Target, a blue (type 1) copper domain-containing protein from Acetobacteraceae: MSLPPMRRRELFAGAALTLAVIPAARAATARIVIDDYAFQPMELRIAAGTAVTWENRDSSPHNVVSSATPRVFRSRTMGTGEGFSFTFAEPGTYRYFCSLHPHMQAVVMVT

Starting nanobody (VHH) binder: EVQLVESGGGVVQPGGSLRLSCVASRIPLSGTDLAWYRQTPGNQRDWLATITPDDYTFYADSVKGRFTVSRDNAKNTVYLQMNSLRPEDTALYYCRDEDPGYWGQGTLVTVSS

The predicted pose of the binder on its target:
Amino acid sequence: MSLPPMRRRELFAGAALTLAVIPAARAATARIVIDDYAFQPMELRIAAGTAVTWENRDSSPHNVVSSATPRVFRSRTMGTGEGFSFTFAEPGTYRYFCSLHPHMQAVVMVT
Amino acid sequence: EVQLVESGGGVVQPGGSLRLSCVASRIPLSGTDLAWYRQTPGNQRDWLATITPDDYTFYADSVKGRFTVSRDNAKNTVYLQMNSLRPEDTALYYCRDEDPGYWGQGTLVTVSS
């Protein structure tokens, strides 16, 4: 009764367009909140390529400083509501801290 | 080689004032966060105040309203004005270039009657 054969052109066009338009995966994202003199979560596990954003919700200023020498990343000082982003391209264990409050320590584990 | 040199420390009575200076060489202070810290024997350095390149200022609760951080880019100098000093403010005071994290040698402040 109906028209089934357009399926081949739509299949080719749809398949080609769908495959050609399937985007490169968007970079994964994750969020760390700074509150009550702590990074939350204190231990974050992500895949390589993930962009991590820190947001300071504490009334005190904070920063994010890689413990490595040389530093892998370092934010400027963040007041309340300010943030910092870093994309972890390579697998590894990335310890960091707040240099204003060095007992504030955390880790990002990248696989 | 970057150097940070603190000065202006000394002995002062409680309720008194001091102004600390920190002069940098070989790095412009206008492009970095600058901070003041203090340290008592046997303890880690405590953060006190920060001034950003855009002149935003931040203070630890222990010094808010008593201490003021400022800078003079023409002199490549950052200042800490300390008012209403208390005996618990006695410490070795350091400035720090937060990027890449250089420390000065420190200047001693003693608040004693």

The site lay mostly in loops of the target. It included three arginines (R71, R74 and R76), an uncharged surface around P61, T77, G79, S99 and L100, and E82 on a strand. All structures and effects reported here were predicted by a structural model and, although plausible, have not been verified by experiment. Numbering is sequential along each chain and follows no antibody scheme.

In the starting binder, D33 of CDR1 hydrogen-bonded to target T77. Binder W47 in the framework and T50, P53 and F58 in CDR2 supplied packing, while E98 and D99 of CDR3 met target R74. Framework residues Y37 and Q44 hydrogen-bonded to the target's S99 backbone and H103, respectively. Each mutant was made from the template, meaning the best design up to that point.

## Mutant 1: T50H and R96S

The replacements T50H and R96S together were expected to reduce affinity. Binder T50 had rested against target T77, and binder R96 had lain near the like-charged target R71. The mutant could not be placed reliably, so any benefit of removing that repulsion remained unknown.

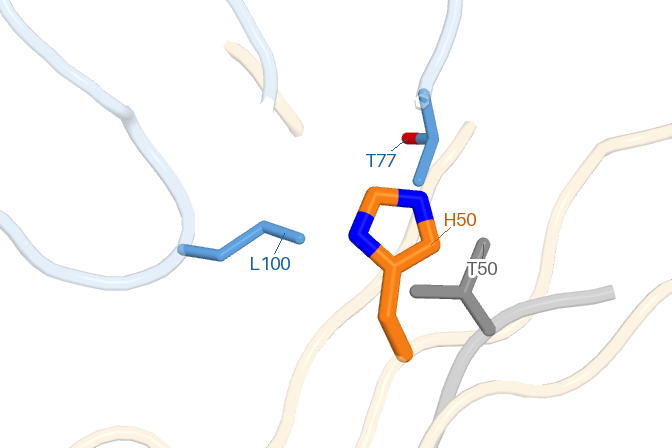
T50H near target T77 and L100, with the old side chain in gray, the new one in orange and target residues in blue. Throughout, dashed lines are the polar contacts of just the one model drawn; only those that persist from model to model count as bonds in the text.

## Mutant 2: D99Q

D99Q, in CDR3, came out behind in the prediction. The aspartate had lain against target R74, whereas the glutamine mutant had no dependable binding mode. This suggested that a negative charge mattered beside the target's arginines.

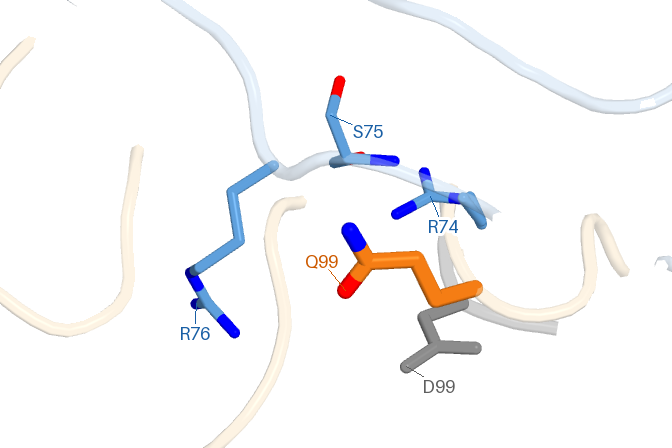
D99Q laid onto the template's pose, with target R74, S75 and R76.

## Mutant 3: D33P and F58H

Predicted affinity fell with D33P and F58H. Binder D33 had made two hydrogen bonds to target T77, and binder F58 had covered target P61, T77 and G79. Proline lacks aspartate's polar group and histidine is less hydrophobic than phenylalanine, but no reliable complex emerged, and either change could have been responsible.

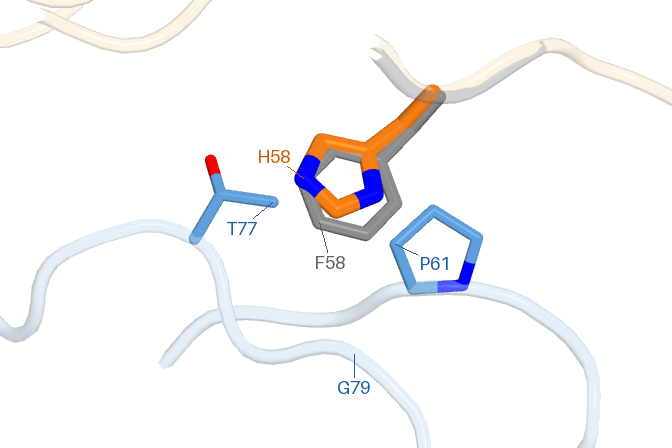
F58H superimposed on the template's pose, with target P61, T77 and G79.

## Mutant 4: E98W and D99E

The CDR3 pair E98W and D99E came out behind the template in the prediction. Binder E98 had formed a salt bridge and a backbone hydrogen bond with target R74, plus a hydrogen bond to target S99. The mutant's placement was uncertain. Exchanging that acid for a bulky, neutral ring was a plausible cause, although it was not tested alone.

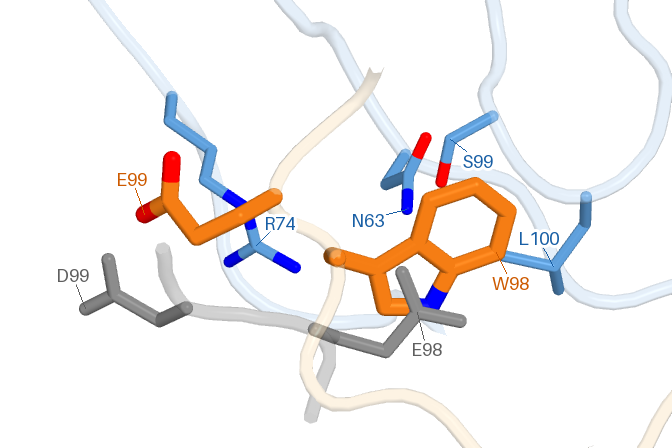
E98W and D99E laid onto the template's pose, with target N63, R74, S99 and L100.

## Mutant 5: D99R

D99R was expected to reduce affinity. It put a positive charge where the aspartate had touched target R74, and the model found no convincing complex. Repulsion may have contributed, although the glutamine result suggested that losing the acid was enough.

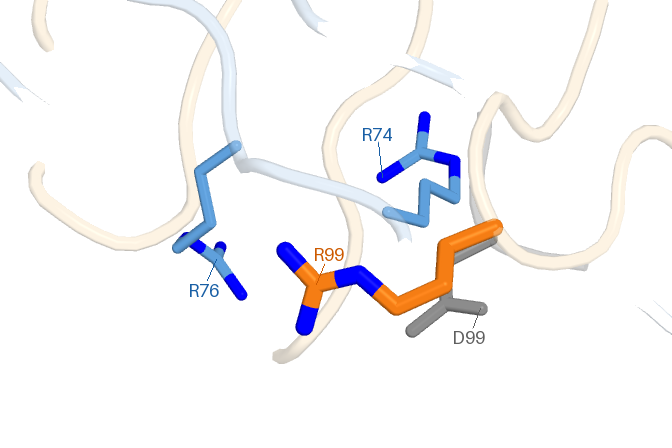
D99R overlaid on the template's pose, beside target R74 and R76.

## Mutant 6: T50S and F58M

With T50S and F58M, predicted affinity was about unchanged, and the template was kept. The binder adopted a different pose: S50 made no lasting contact, and M58 lay against target L100 instead of P61, T77 and G79. The result therefore said little about how these side chains would serve in the original pose.

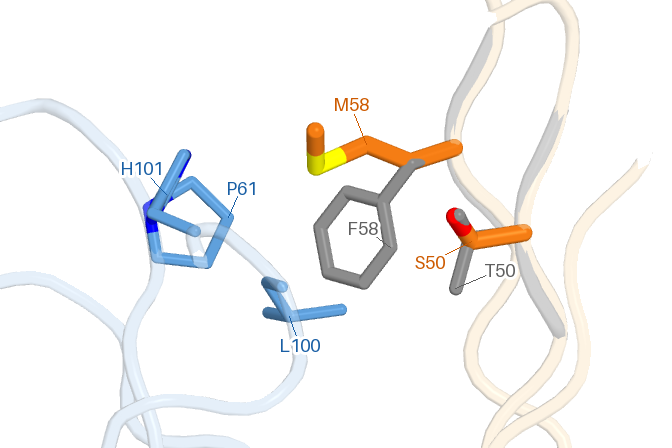
F58M and T50S with target P61, L100 and H101, the old binder laid onto the new pose.

## Mutant 7: F58W and D99E

F58W with D99E came out roughly level in the prediction and was not carried forward. Binder W58 covered target P61, T77 and G79 as phenylalanine had, and binder E99 still touched target R74. Conserving the ring and the acid apparently preserved both roles, which also pointed to E98W as the likelier problem in mutant 4.

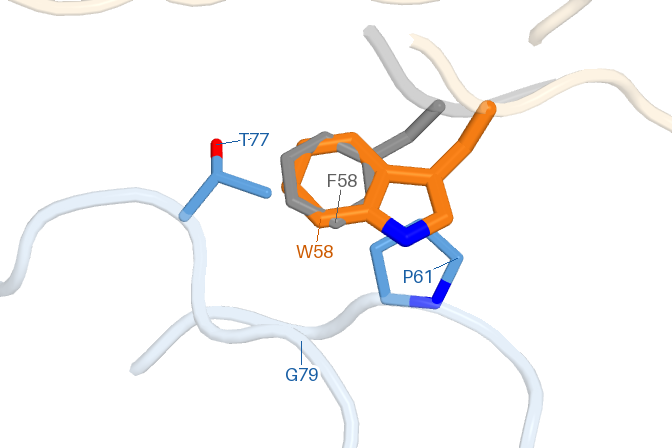
F58W with target P61, T77 and G79.

## Mutant 8: P53K and D99S

Combining P53K with D99S was expected to reduce affinity. Binder P53 and D99 had contacted target R76 and R74, respectively, and the mutant had no trustworthy pose. Adding a positive charge while removing a negative one probably suited this basic surface poorly.

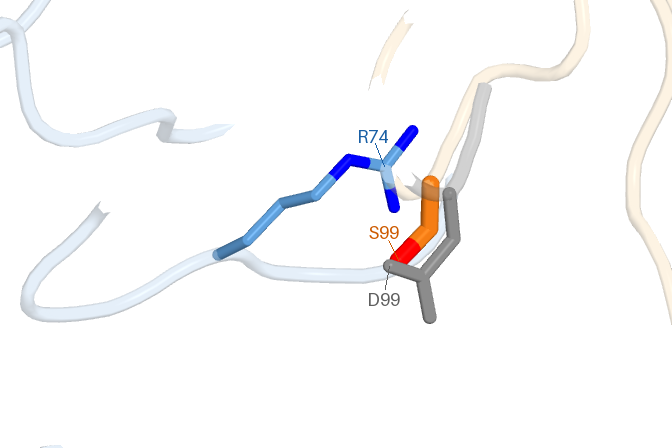
D99S laid onto the template's pose, beside target R74.

## Mutant 9: P53D and D99W

P53D and D99W, at the same two positions, came out behind in the prediction. No well-defined complex showed what became of the contacts with target R76 and R74. Net charge was conserved, so the location of the acid, the loss of the rigid proline or the bulk of tryptophan may have mattered.

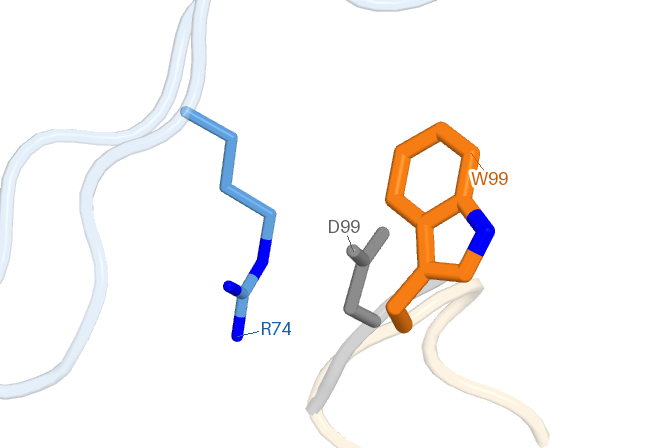
D99W superimposed on the template's pose, beside target R74.

## Mutant 10: P100D and G101E

The CDR3 replacements P100D and G101E were expected to enhance affinity greatly, and this mutant became the template. Neither original residue had made a steady contact. Binder E101 now formed salt bridges with target R71 and R74 and lay along R74, while binder D100 still had no steady partner.

Elsewhere, binder D99 left target R74 for a salt bridge with target R76, which also gained a hydrogen bond from the backbone of binder G31. CDR3 thus paired acids with all three arginines. The contacts pointed to E101, but the two replacements were not separated here.

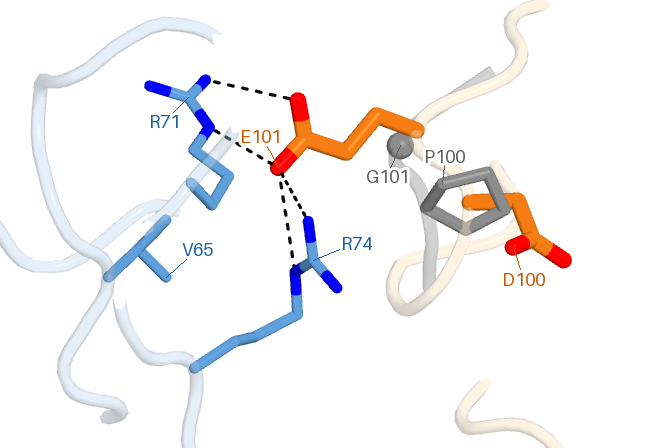
G101E and P100D with target V65, R71 and R74.

## Mutant 11: Y56R

Y56R, in CDR2, came out ahead in the prediction and was carried forward. The tyrosine had lacked a consistent contact, whereas the arginine formed a salt bridge with target E82. A positive charge could apparently help at this largely basic site when it reached an acidic residue.

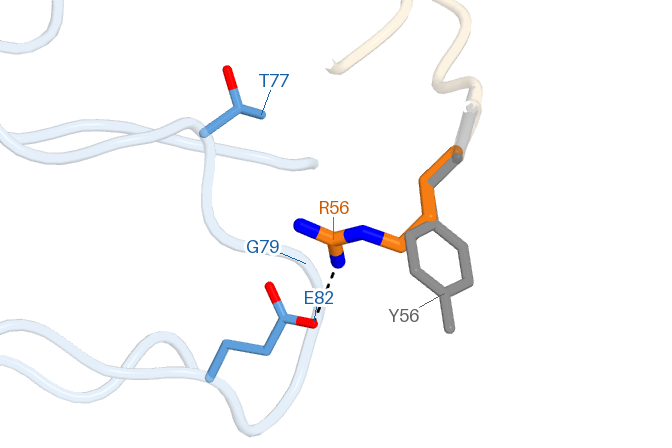
Y56R with target T77, G79 and E82.

## Mutant 12: T50N and E101N

T50N with E101N was expected to reduce affinity. Binder N50 turned a marginal contact with target T77 into a hydrogen bond, but binder N101 lost both salt bridges and only grazed target R71. Binder D99 switched its salt bridge from target R76 to R74, and binder G31 and D33 each lost a hydrogen bond. New contacts with target S99 and L100 apparently did not compensate.

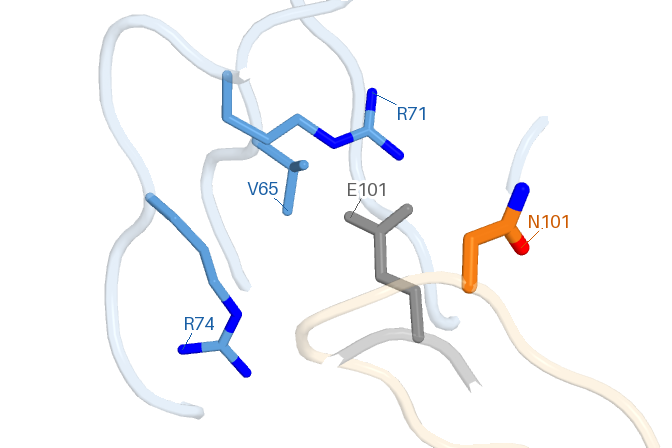
E101N with target V65, R71 and R74.

## Mutant 13: T32H and T52V

The mutant carrying T32H in CDR1 and T52V in CDR2 came out ahead in the prediction and became the template. Binder H32 only brushed target R76, as threonine had, and binder V52 gained a faint contact with target T77. These contacts did not explain the improvement.

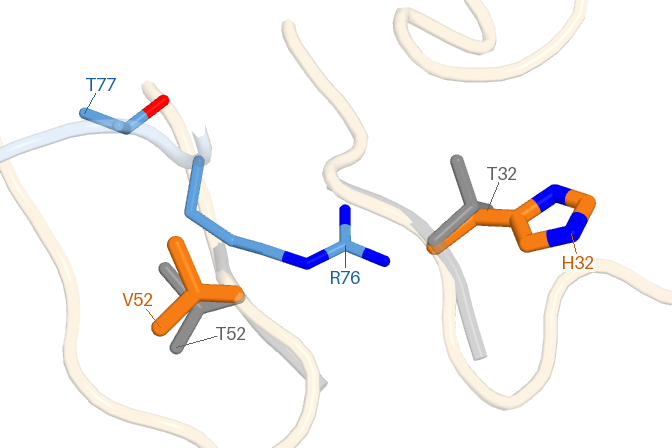
T32H and T52V with target R76 and T77.

## Mutant 14: G31E and P53L

A reduction in affinity was predicted for G31E with P53L. Binder E31 lost glycine's backbone hydrogen bond to target R76, although binder L53 kept proline's contact with that arginine. Target T77 also lost a hydrogen bond from binder D33 and its packing with binder T50. The larger side chains may have disturbed the fit of the two loops.

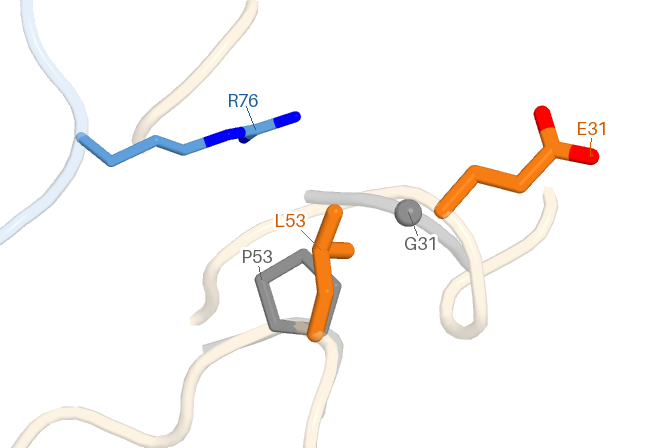
P53L and G31E beside target R76.

## Mutant 15: R56N and F58Y

R56N and F58Y together came out behind in the prediction. Binder Y58 retained the contacts with target P61, T77 and G79, while binder N56 no longer engaged target E82. The lost salt bridge was the likelier cause, in keeping with mutant 11.

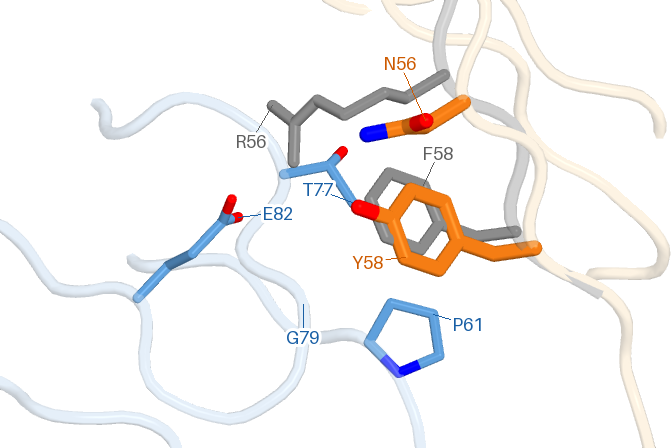
F58Y and R56N with target P61, T77, G79 and E82.

## Mutant 16: V52T and E101S

The reversion V52T, paired with E101S, was expected to reduce affinity. Binder position 52 remained at the edge of contact with target T77. Binder S101 offered a hydrogen bond to target R71 in place of two salt bridges, binder R96 again approached the like-charged R71, and binder G31 lost its bond to target R76. A short, neutral side chain seemed a poor substitute for glutamate, although the reversion may also have contributed.

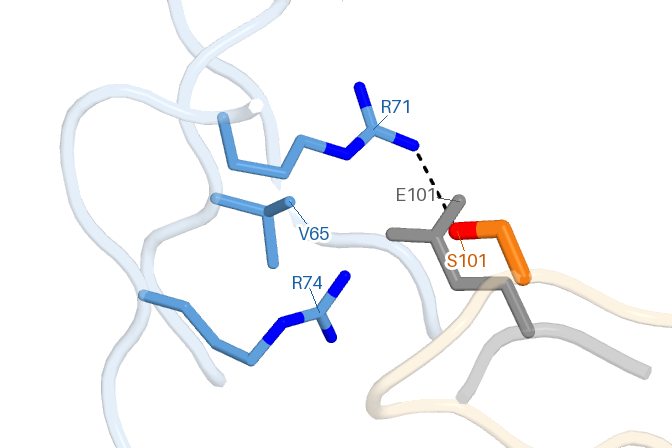
E101S with target V65, R71 and R74.

## Mutant 17: G31D and E101Q

G31D with E101Q came out far behind in the prediction. Binder D31 kept the backbone hydrogen bond to target R76, but binder Q101 merely rested on target R71, without either salt bridge. Target R74 lost its backbone hydrogen bond with binder E98 and regained contact with binder D99. Because glutamine is close to glutamate in size, the result suggested that charge mattered at position 101, though a cost from G31D was not excluded.

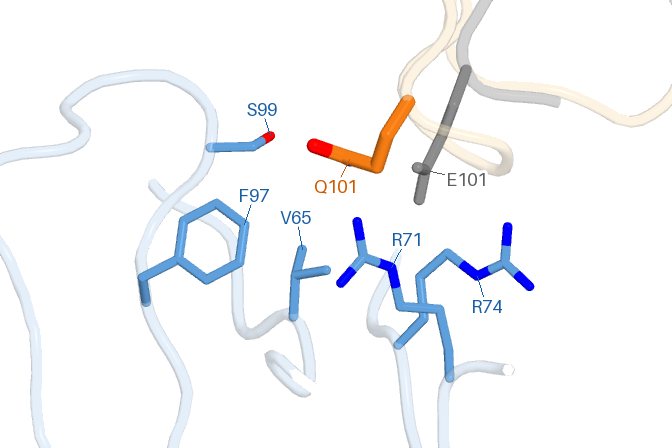
E101Q with target V65, R71, R74, F97 and S99.

## Mutant 18: F58T

F58T alone was expected to reduce affinity sharply. The phenyl ring had spanned target P61, T77 and G79, whereas threonine reached only P61. A small, branched side chain probably could not cover this patch, where glycine leaves the backbone open to a flat ring.

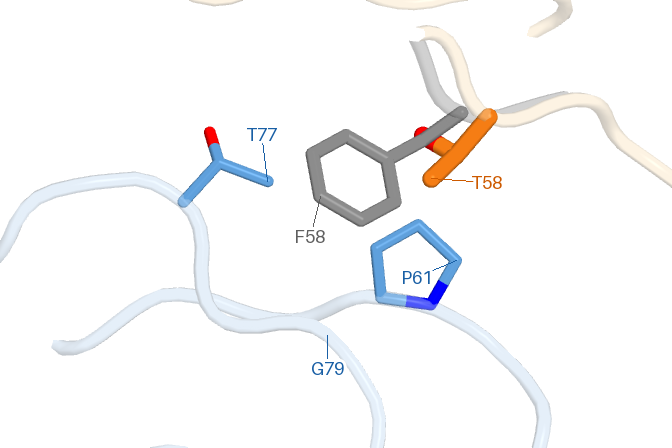
F58T with target P61, T77 and G79.

## Mutant 19: D33Y

The prediction put D33Y far behind the template. By this stage, binder D33 formed a salt bridge with target R76 as well as its two hydrogen bonds to target T77. Tyrosine touched both residues but made none of those bonds, and binder G31, T50 and P53 also lost their interactions with them. The compact acid appeared to anchor this part of the interface.

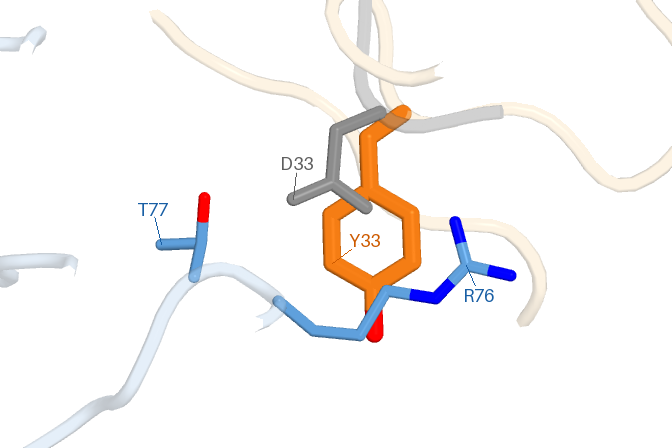
D33Y with target R76 and T77.

## The final design and the target's preferences

The best design was mutant 13, which carried T32H, T52V, Y56R, P100D and G101E. It came out far ahead of the starting binder in the prediction, and its interface was modelled with confidence.

Final sequence: EVQLVESGGGVVQPGGSLRLSCVASRIPLSGHDLAWYRQTPGNQRDWLATIVPDDRTFYADSVKGRFTVSRDNAKNTVYLQMNSLRPEDTALYYCRDEDDEYWGQGTLVTVSS

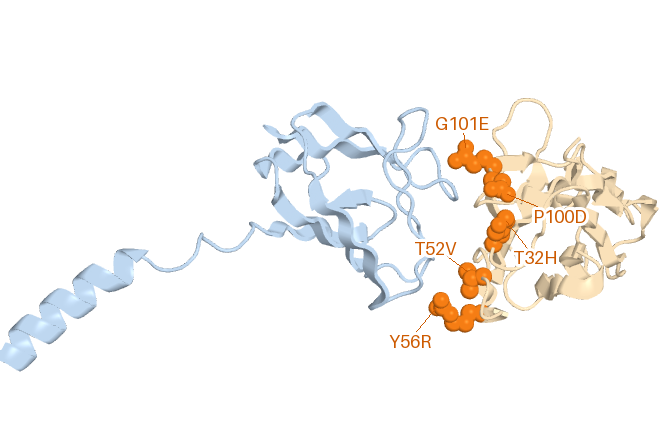
The final complex, with the target in pale blue, the binder in pale orange and side chains that differ from the start as orange spheres.

The predictions favored acidic binder residues facing the target's arginines: glutamate at 101 for R71 and R74, aspartate at 33 for R76 and neighboring T77, and an acid at 99 for R76. They also favored a positive arginine at binder position 56, opposite target E82. Binder E98 and G31 supported these pairs through backbone hydrogen bonds to target R74 and R76.

On the uncharged surface, the predictions favored an aromatic ring at binder position 58 over target P61, T77 and G79; methionine kept level only alongside T50S and in another pose. Binder W47, T50 and P53 completed the packing, and Y37 bonded to the target's S99 backbone. Binder H32, V52 and D100 arrived in favorable pairs, but their individual value remained unresolved.

The changes to avoid, according to the predictions, were removing the acids at binder positions 33, 98, 99 or 101, losing the arginine at 56, and placing a small side chain at 58, although the evidence at 98 and 101 came from double mutants. Mutants that added an acid at 31 or 53 also came out behind, so placing charges where they could pair appeared to matter more than net charge.